The target is a DsrH family protein from the Methanococcales, possibly a single domain of it. The site spans strands, loops and helices, mixing acidic side chains with lysines and a few hydrophobic patches.

Target sequence: MTLFILLKSPFECNAIEVMEKLKDGNDGVLLAEDGIYYATTSNMRNKLRELHYKIYAMENDAHARGFETIEETELIDYDTAVDLIMEKYNQVITL

The binder is an antibody Fv, starting as: VH: EVQLQQSGTVLARPGASVKMSCEASGYTSTGKQIHWVKQRPGQGLEWIGAINPKSGITSYIQKFKGKAKLTAVTSTTSVYMELSSLTNEDSAVYYCTLFQYSNGDWYWGQGTLVTVSA VL: EIVLTQSPVTLSVTPGDSVSLSCRASRDIVGWLHWFQQTSHESPRLLIKYASTLVSGIPSRFSGSGSGTDFTLSINSVETEDFGMYFCQQDFTSIYTFGGGTKLEIK

Predicted structure:
């Protein structure tokens, strides 16, 4: 299980092509900073859904950008992010 | 050891509201989401929603929006669920539960029985 | 919201029989499917996580398989303590759901 962490917006780089090549089973995507826009932009969100990632987003980064909720996305705090990185996923790749 | 202690049995009349509690203790060192699950007698499990007691973020399945309200008190490890406009369909056991990532398992409260009758 | 459909609703067997319980998701959830057991008036317990990973302390007669939309819980040689309710559950999205359950009962 790989957790992909996306920090940059889809306009700065498109990480989805790399993620697709590295996909292995029950992979997740953690959206942080400007990476939030992968789930709030309809064409990028649709690509993530088509590739069947479980989608997480940092609540503070979503809130800072004006989003209280994001469709089909689990909002998490720092403590939960540490649990995902340290306990739940076998590999973590920041893109 | 994580333990979840729930409040006692509630008897209520139709149209009333009830508020029940769930208190986490043990090695719950971070504000983990507390999930709430309904089970009517002889029936299956229904996920109601969850609350992060540290951040106050809640989520609800559509069926329970407006029926259930999850709250937390920041000075304690207690969370609350309030059920409003009670009907006979609300008669059930209500569990609180949390997931601990370090051992990959769920911890369950003992359940709160709610009985709604005229 | 993701609907999980379990079948059969009831399964009547004799101890020693091998059985399979089905869970079907309304959309592709990859392997984000978990199985719970509830025997008697106790709280549910987790048996299988991520479709096929056996939880520590659960007997090896339990196994899980499937991915995408079709999932199976198998019990090889049912024992008397196995009778009860079985539920599948998904956490692929932030809105969790349970299946309606399968009752495993003595014939």
């Amino acid at each position: 299980m790989t957790l992909f962490i996306l920090l940059k917006s889809p306009f700065e780089c498109n990480a989805i092509e790399v993620m697709e090549k590295l996909k292995d089973g029950n992979d997740g995507v953690l959206l942080a900073e400007d990476g939030i826009y992968y789930a709030t932009t309809s064409n990028m969100r649709n690509k993530l859904r088509e590739l069947h990632y479980k989608i997480y987003a940092m609540e503070n980064d979503a809130h800072a950008r004006g989003f209280e909720t994001i469709e089909e996305t689990e909002l998490i705090d720092y403590d939960t992010a540490v649990d995902l990185i340290m306990e739940k996923y076998n590999q973590v790749i920041t893109l | 050891e994580v333990q979840l202690q729930q409040s006692g049995t509630v008897l209520a009349r139709p149209g009333a509201s009830v508020k029940m509690s769930c208190e986490a203790s043990g090695y719950t060192s971070t504000g983990k989401q507390i999930h709430w699950v309904k089970q009517r007698p002889g029936q299956g499990l229904e996920w109601i929603g969850a609350i992060n007691p540290k951040s106050g973020i809640t989520s609800y399945i559509q069926k329970f929006k407006g029926k259930a309200k999850l709250t937390a008190v920041t000075s304690t490890t207690s969370v609350y669920m309030e059920l409003s406009s009670l009907t006979n369909e609300d008669s059930a056991v209500y569990y609180c539960t949390l997931f601990q990532y370090s051992n990959g398992d769920w911890y369950w409260g003992q359940g709160t029985l709610v009985t709604v009758s005229a | 919201e993701i609907v999980l459909t379990q079948s059969p609703v009831t399964l009547s067997v004799t101890p020693g029989d091998s059985v399979s319980l089905s869970c079907r998701a309304s959309r592709d959830i990859v392997g984000w499917l978990h199985w719970f057991q509830q025997t008697s008036h106790e709280s549910p317990r987790l048996l299988i996580k991520y479709a096929s990973t056996l939880v520590s302390g659960i007997p090896s007669r339990f196994s899980g398989s499937g991915s995408g939309t079709d999932f199976t819980l198998s019990i090889n040689s049912v024992e008397t303590e196995d009778f009860g309710m079985y539920f599948c559950q998904q956490d692929f999205t932030s809105i969790y759901t349970f299946g309606g359950g399968t009752k495993l009962e003595i014939k």

Numbering runs sequentially along each chain. Binder residues are marked heavy or light, and unmarked residues are the target's. Nothing here is measured: the structures are computed, and each outcome compares a modelled variant with the working design, the best so far.

What effect do light V30→P, Y50→L, F92→M and S94→G have? Predicted binding is about unaltered, so the starting design stays. In CDR-L3, light M92 gives up the phenylalanine's contact with Y53 and K54 but reaches R49. Light P30 loses N26, light L50 loses K88, and light G94 only grazes E74. New hydrogen bonds from light W32 and light Y96 may offset these losses.

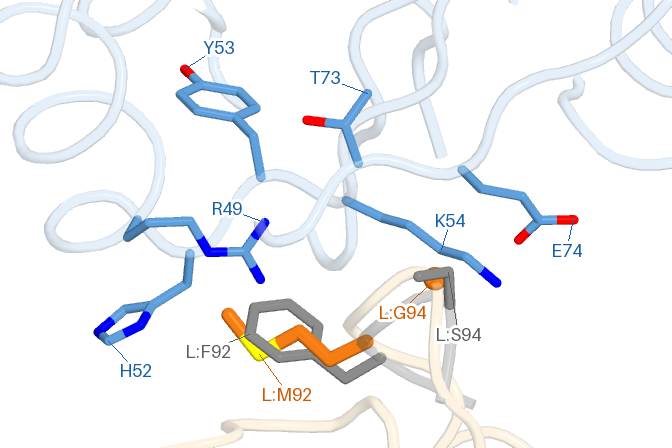
Light F92→M and S94→G near R49, H52 and E74, with old side chains gray, new ones orange and target residues blue. Throughout, dashed lines are the polar contacts of just the one model drawn; only those that persist from model to model count as bonds in the text.

Are heavy Y101→H and D105→L with light F92→H an upgrade? Yes, a predicted upgrade, and this becomes the working design. Light H92 hydrogen-bonds to the backbone of H52, which a phenylalanine ring cannot do. In CDR-H3, heavy H101 keeps D83 and K88 but leaves L84, while heavy 105 has no lasting contact either way. The new bond may help, though the replacements share the credit.

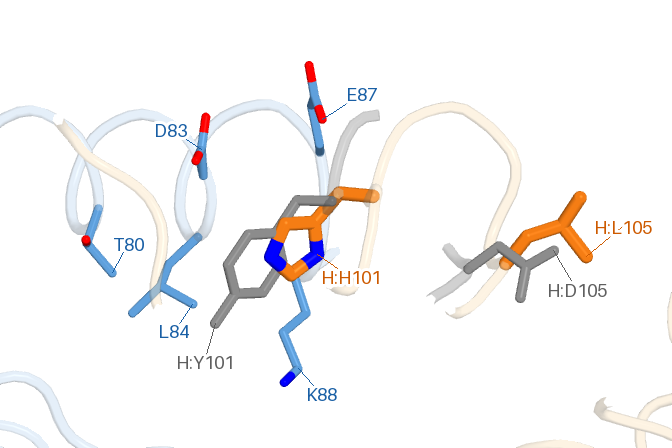
Heavy Y101→H and D105→L, with D83, L84 and K88.

Should heavy I57→M with light D28→L and S94→F increase affinity? No real change is expected, and we keep none of them. In CDR-H2, the longer heavy M57 adds H63 to E59 and L75. Light L28 rests on H52 as the aspartate did, and light F94 adds T73 to E74. These edges seem to accept hydrophobic side chains without rewarding them.

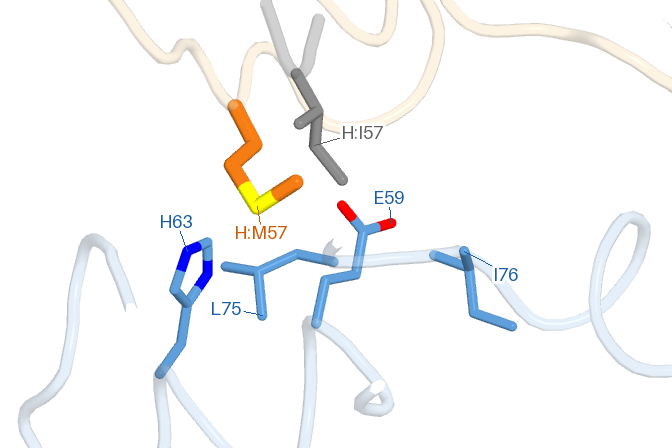
Heavy I57→M beside E59, H63 and L75.

What verdict would you give heavy K32→R, K54→Y and I57→K with light D28→L? Strongly unfavourable: predicted binding falls sharply, and the complex cannot be modelled reliably. We can only reason from the old contacts. Tyrosine cannot preserve heavy K54's salt bridge to D79, and heavy K57 brings charge toward hydrophobic L75. Arginine could in principle retain heavy K32's pairing with D83, and light L28 was tolerated last round.

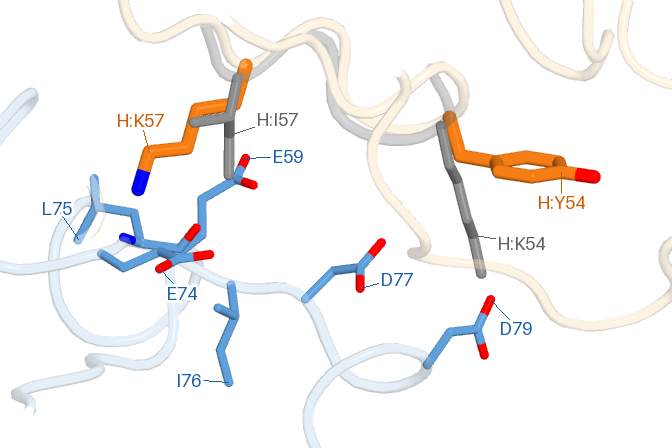
Heavy I57→K and K54→Y laid onto the earlier pose, near E59, L75 and D79.

How would you characterise heavy G31→L with light V30→I, T93→S and S94→E? Neutral: modelled binding hardly moves, and the working design stands. Light S93 bonds through its backbone to K54, and light E94 bonds to the backbone of E72. However, light I30 loses N26, and heavy L31 finds no stable partner. Placing glutamate beside acidic E72 and E74 may also cancel some gain.

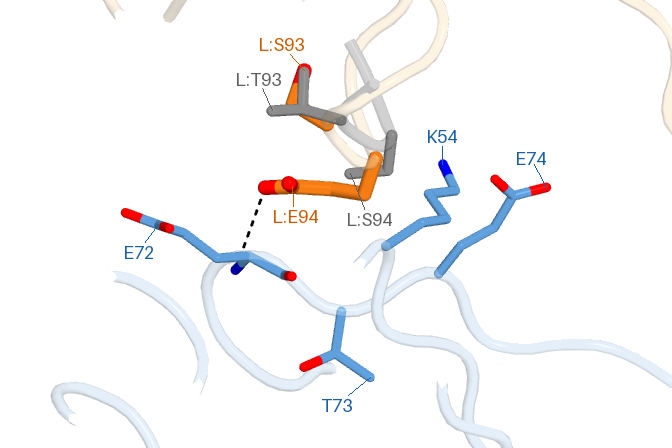
Light S94→E and T93→S near K54, E72 and E74.

Do heavy N52→R and S55→D with light R27→G and G31→D make an upgrade? No, a large predicted downgrade, with no dependable placement on the target. Heavy N52 had hydrogen-bonded to D77 and heavy S55 to E59, so the new aspartate probably faces a like charge. In CDR-L1, glycine removes light R27's salt bridge to E72, and light D31 may crowd the backbone bond to N26.

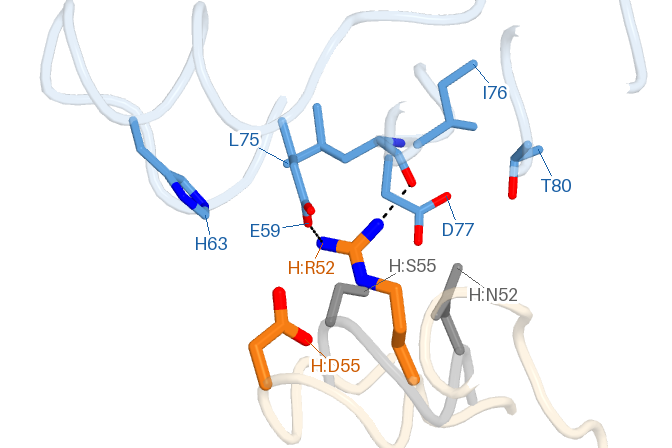
Heavy N52→R and S55→D near E59 and D77.

Is higher affinity expected from heavy K54→R and I57→V with light W32→Y and Y96→N? No, a steep decrease is expected, and the binding position becomes uncertain. Light W32 had spanned N26, K54, K88 and Y89, a surface tyrosine may be too small to cover. Heavy R54 keeps the charge facing D79 but changes its shape, heavy V57 offers L75 less surface, and light Y96 was only marginally engaged. Even conservative replacements can be costly together.

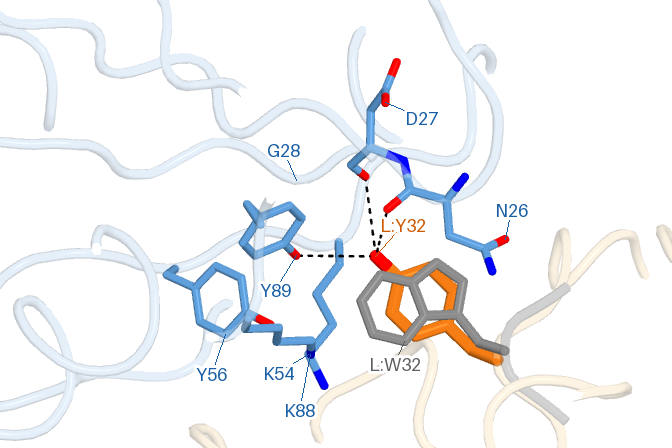
Light W32→Y among N26, K54, K88 and Y89.

How would you judge heavy Y27→T and G31→T with light Y96→D? Unfavourable: predicted binding goes down. In CDR-H1, heavy T31 gains a hydrogen bond to D77, while heavy 27 stays out of contact. Light D96 loses the tyrosine's faint touch on K54 and E74, and light S94 slips off E74. Repulsion between the new aspartate and E74 is one possible cause.

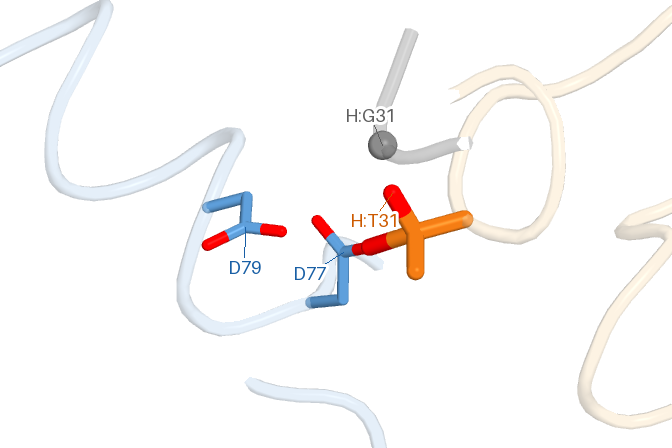
Heavy G31→T beside D77 and D79.

What do heavy G31→S and H101→Y with light V30→N do to binding? It is predicted to suffer. Yet heavy S31 bonds to D77, heavy Y101 recovers L84, and light N30 bonds to N26 and the backbone of G25. The contacts do not explain the decline, which reminds us that extra hydrogen bonds guarantee nothing.

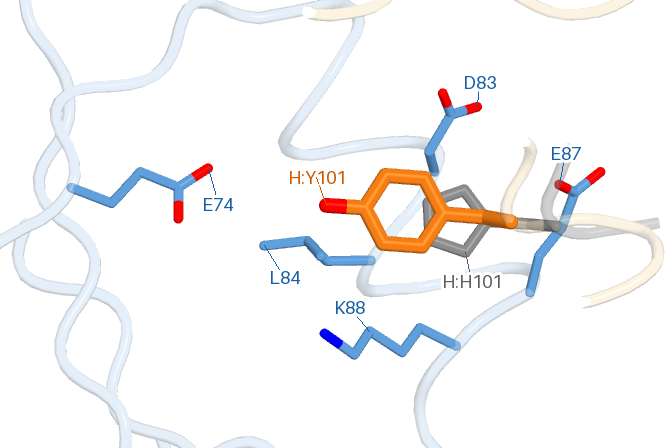
Heavy H101→Y near D83, L84 and K88.

Would you call heavy T30→K, K32→I and H101→F with light I95→T an upgrade? Yes, a large predicted upgrade, and our new working design. Heavy F101 trades D83 and K88 for Y56, E74, T80 and L84, a partly hydrophobic patch that plausibly suits a nonpolar ring. Heavy I32 surrenders the salt bridge to D83, but the backbones of heavy K30 and G31 now bond to that aspartate. Heavy K30 also lies against D79, and heavy Q33 bonds to E74. Light 95 remains out of contact. No replacement is tested alone, so the gain belongs to the set.

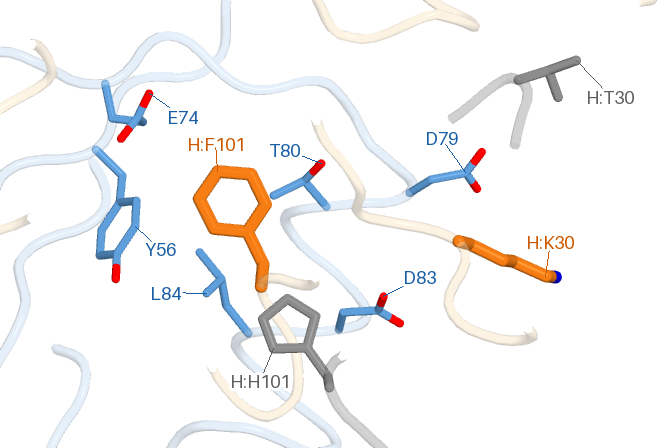
Heavy H101→F and T30→K near Y56, D79, D83 and L84, with the old binder laid onto the new pose.

Will heavy K54→H with light W32→N and Y96→W raise affinity? No, a major drop is expected, and no trustworthy complex emerges. Mostly neutral histidine is a poor substitute in the salt bridge to D79, and asparagine lacks light W32's broad face. Light Y96 by now hydrogen-bonds to E74, and tryptophan removes its hydroxyl. Any of these could be responsible.

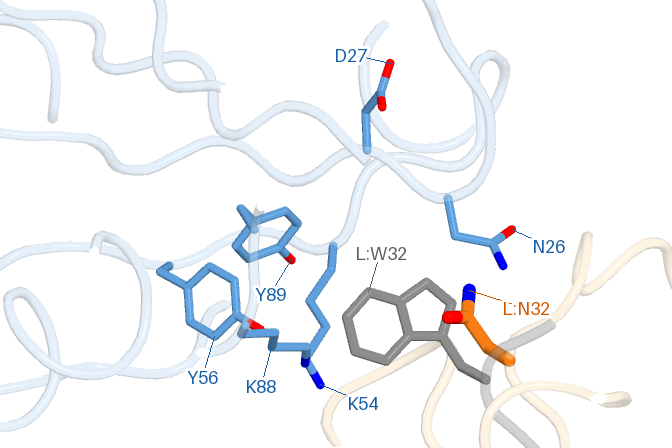
Light W32→N near N26, K54 and K88.

What is your verdict on light R27→Q, Y50→W, H92→R and T93→I? Unfavourable: modelled binding weakens. Light R92 bonds to the backbones of H52 and Y53, but light Q27 loses the E72 salt bridge. In CDR-L2, light W50 touches K88 without the tyrosine's hydrogen bond, and light I93 trades its backbone bond to K54 for contact with E72. Heavy F101 also leaves Y56, so the losses seem to outweigh the gains.

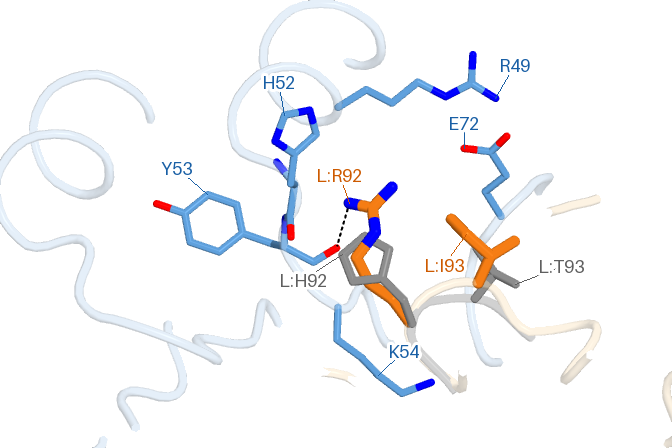
Light H92→R and T93→I near H52, Y53, K54 and E72.

What follows from heavy G31→D with light G31→I, Y50→L and Y96→I? Predicted binding suffers badly, and the pose is unresolved. Both glycines had made backbone bonds, heavy G31 to D83 and light G31 to N26. Aspartate probably repels the acidic helix, and isoleucine may crowd N26. Light L50 and I96 also lack the hydroxyls that reached K88 and E74.

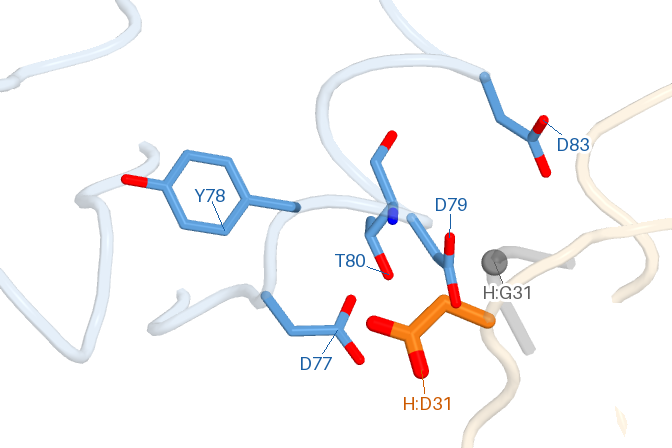
Heavy G31→D laid onto the earlier pose, near D77, D79 and D83.

Are light V30→H, W32→S and Y96→K an upgrade? No, a severe downgrade is predicted. Light H30 adds a bond to the backbone of G25, but light S32 merely brushes N26, abandoning K54 and K88. Light K96 forms a salt bridge with E74 while sitting close to positively charged K54. Heavy Q33 and F101 both lose E74, suggesting the new bridge comes at its neighbours' expense.

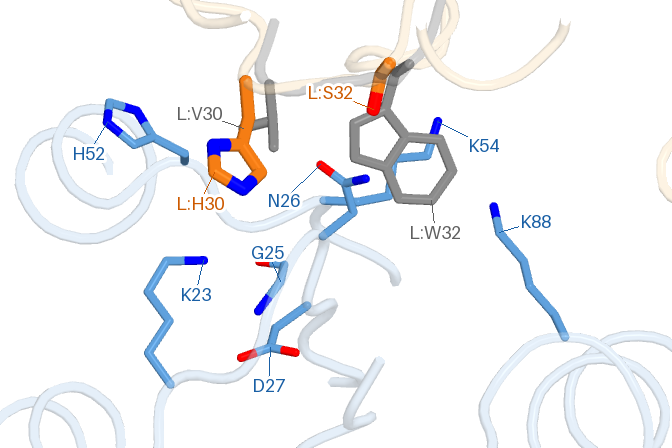
Light V30→H and W32→S near G25, N26, K54 and K88.

Can we expect more affinity from heavy F101→L and S102→T with light R27→D and Y50→S? No, much less is expected. Heavy L101 keeps L84 but shifts from Y56, E74 and T80 to D83 and K88, so hydrophobicity alone may not hold that patch. Heavy T102 keeps E87 but loses D83, light D27 forfeits the E72 bridge, and light S50 no longer reaches K88.

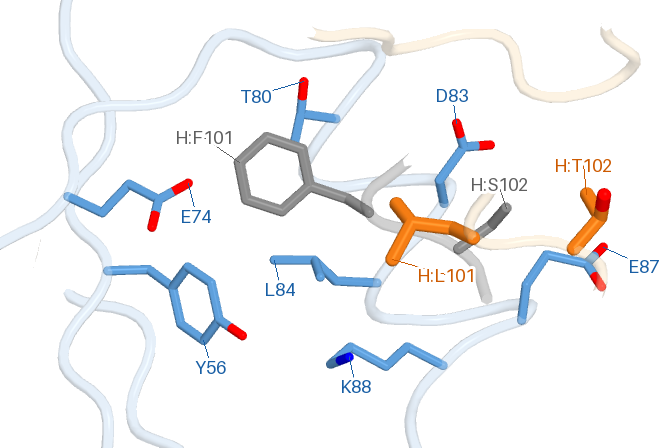
Heavy F101→L and S102→T near Y56, D83, L84 and E87.

Where do you come down on heavy S29→N with light W32→L and H92→W? Strongly unfavourable: computed binding falls a long way. Light L32 retains only K54, while light W92 reaches R49 and Y53 but loses the bond to H52's backbone. Heavy N29, like the serine, only skims D83, and heavy K30 exchanges D79 and D83 for a salt bridge with E87. Shrinking light W32 is again a likely contributor.

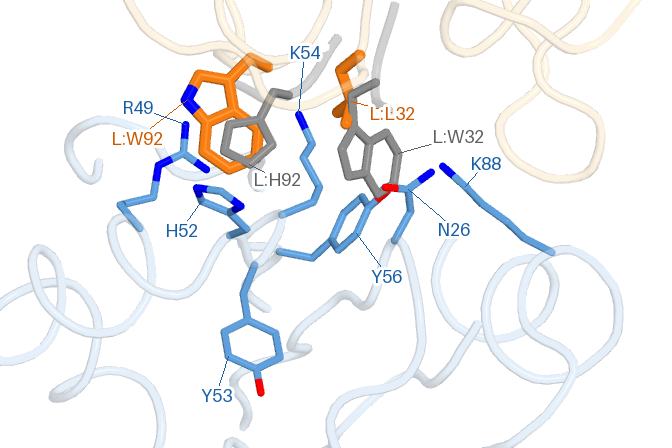
Light H92→W and W32→L near R49, H52, K54 and K88.

The best design therefore comes from round ten and is predicted to bind far better than the start. It carries heavy T30→K, K32→I, Y101→F and D105→L with light F92→H and I95→T.

Its sequence is: VH: EVQLQQSGTVLARPGASVKMSCEASGYTSKGIQIHWVKQRPGQGLEWIGAINPKSGITSYIQKFKGKAKLTAVTSTTSVYMELSSLTNEDSAVYYCTLFQFSNGLWYWGQGTLVTVSA VL: EIVLTQSPVTLSVTPGDSVSLSCRASRDIVGWLHWFQQTSHESPRLLIKYASTLVSGIPSRFSGSGSGTDFTLSINSVETEDFGMYFCQQDHTSTYTFGGGTKLEIK

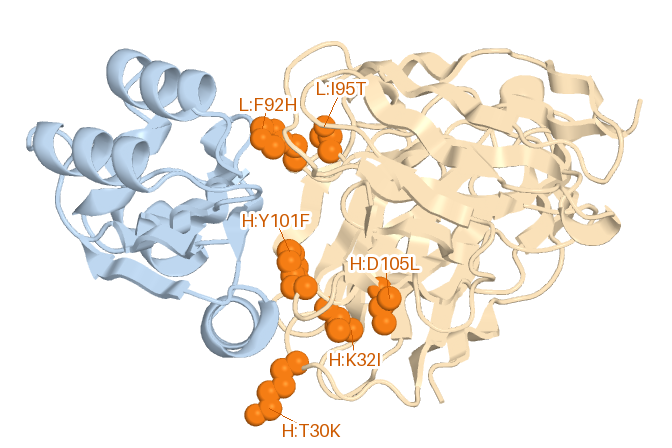
The final complex, with the target pale blue, the binder pale orange and side chains differing from the start as orange spheres.

So what does this target want? On the heavy chain, the predictions favor phenylalanine at 101 against Y56 and L84, lysine at 54 paired with D79, and K30 and G31 offering their backbones to D83. On the light chain, they favor tryptophan at 32 across N26, K54 and K88, tyrosine at 96 bonding to E74, histidine at 92 beside H52, arginine at 27 facing E72, and glycine at 31. Heavy 57 and light 28, 30 and 94 appear more forgiving.

The predictions argue against shrinking light W32, replacing heavy K54 or light Y96, and adding acids beside the target's acidic patches. Since replacements always come in groups, each preference is an inference, but together they favor well-fitted aromatic rings and backbone bonds over simply adding polar contacts.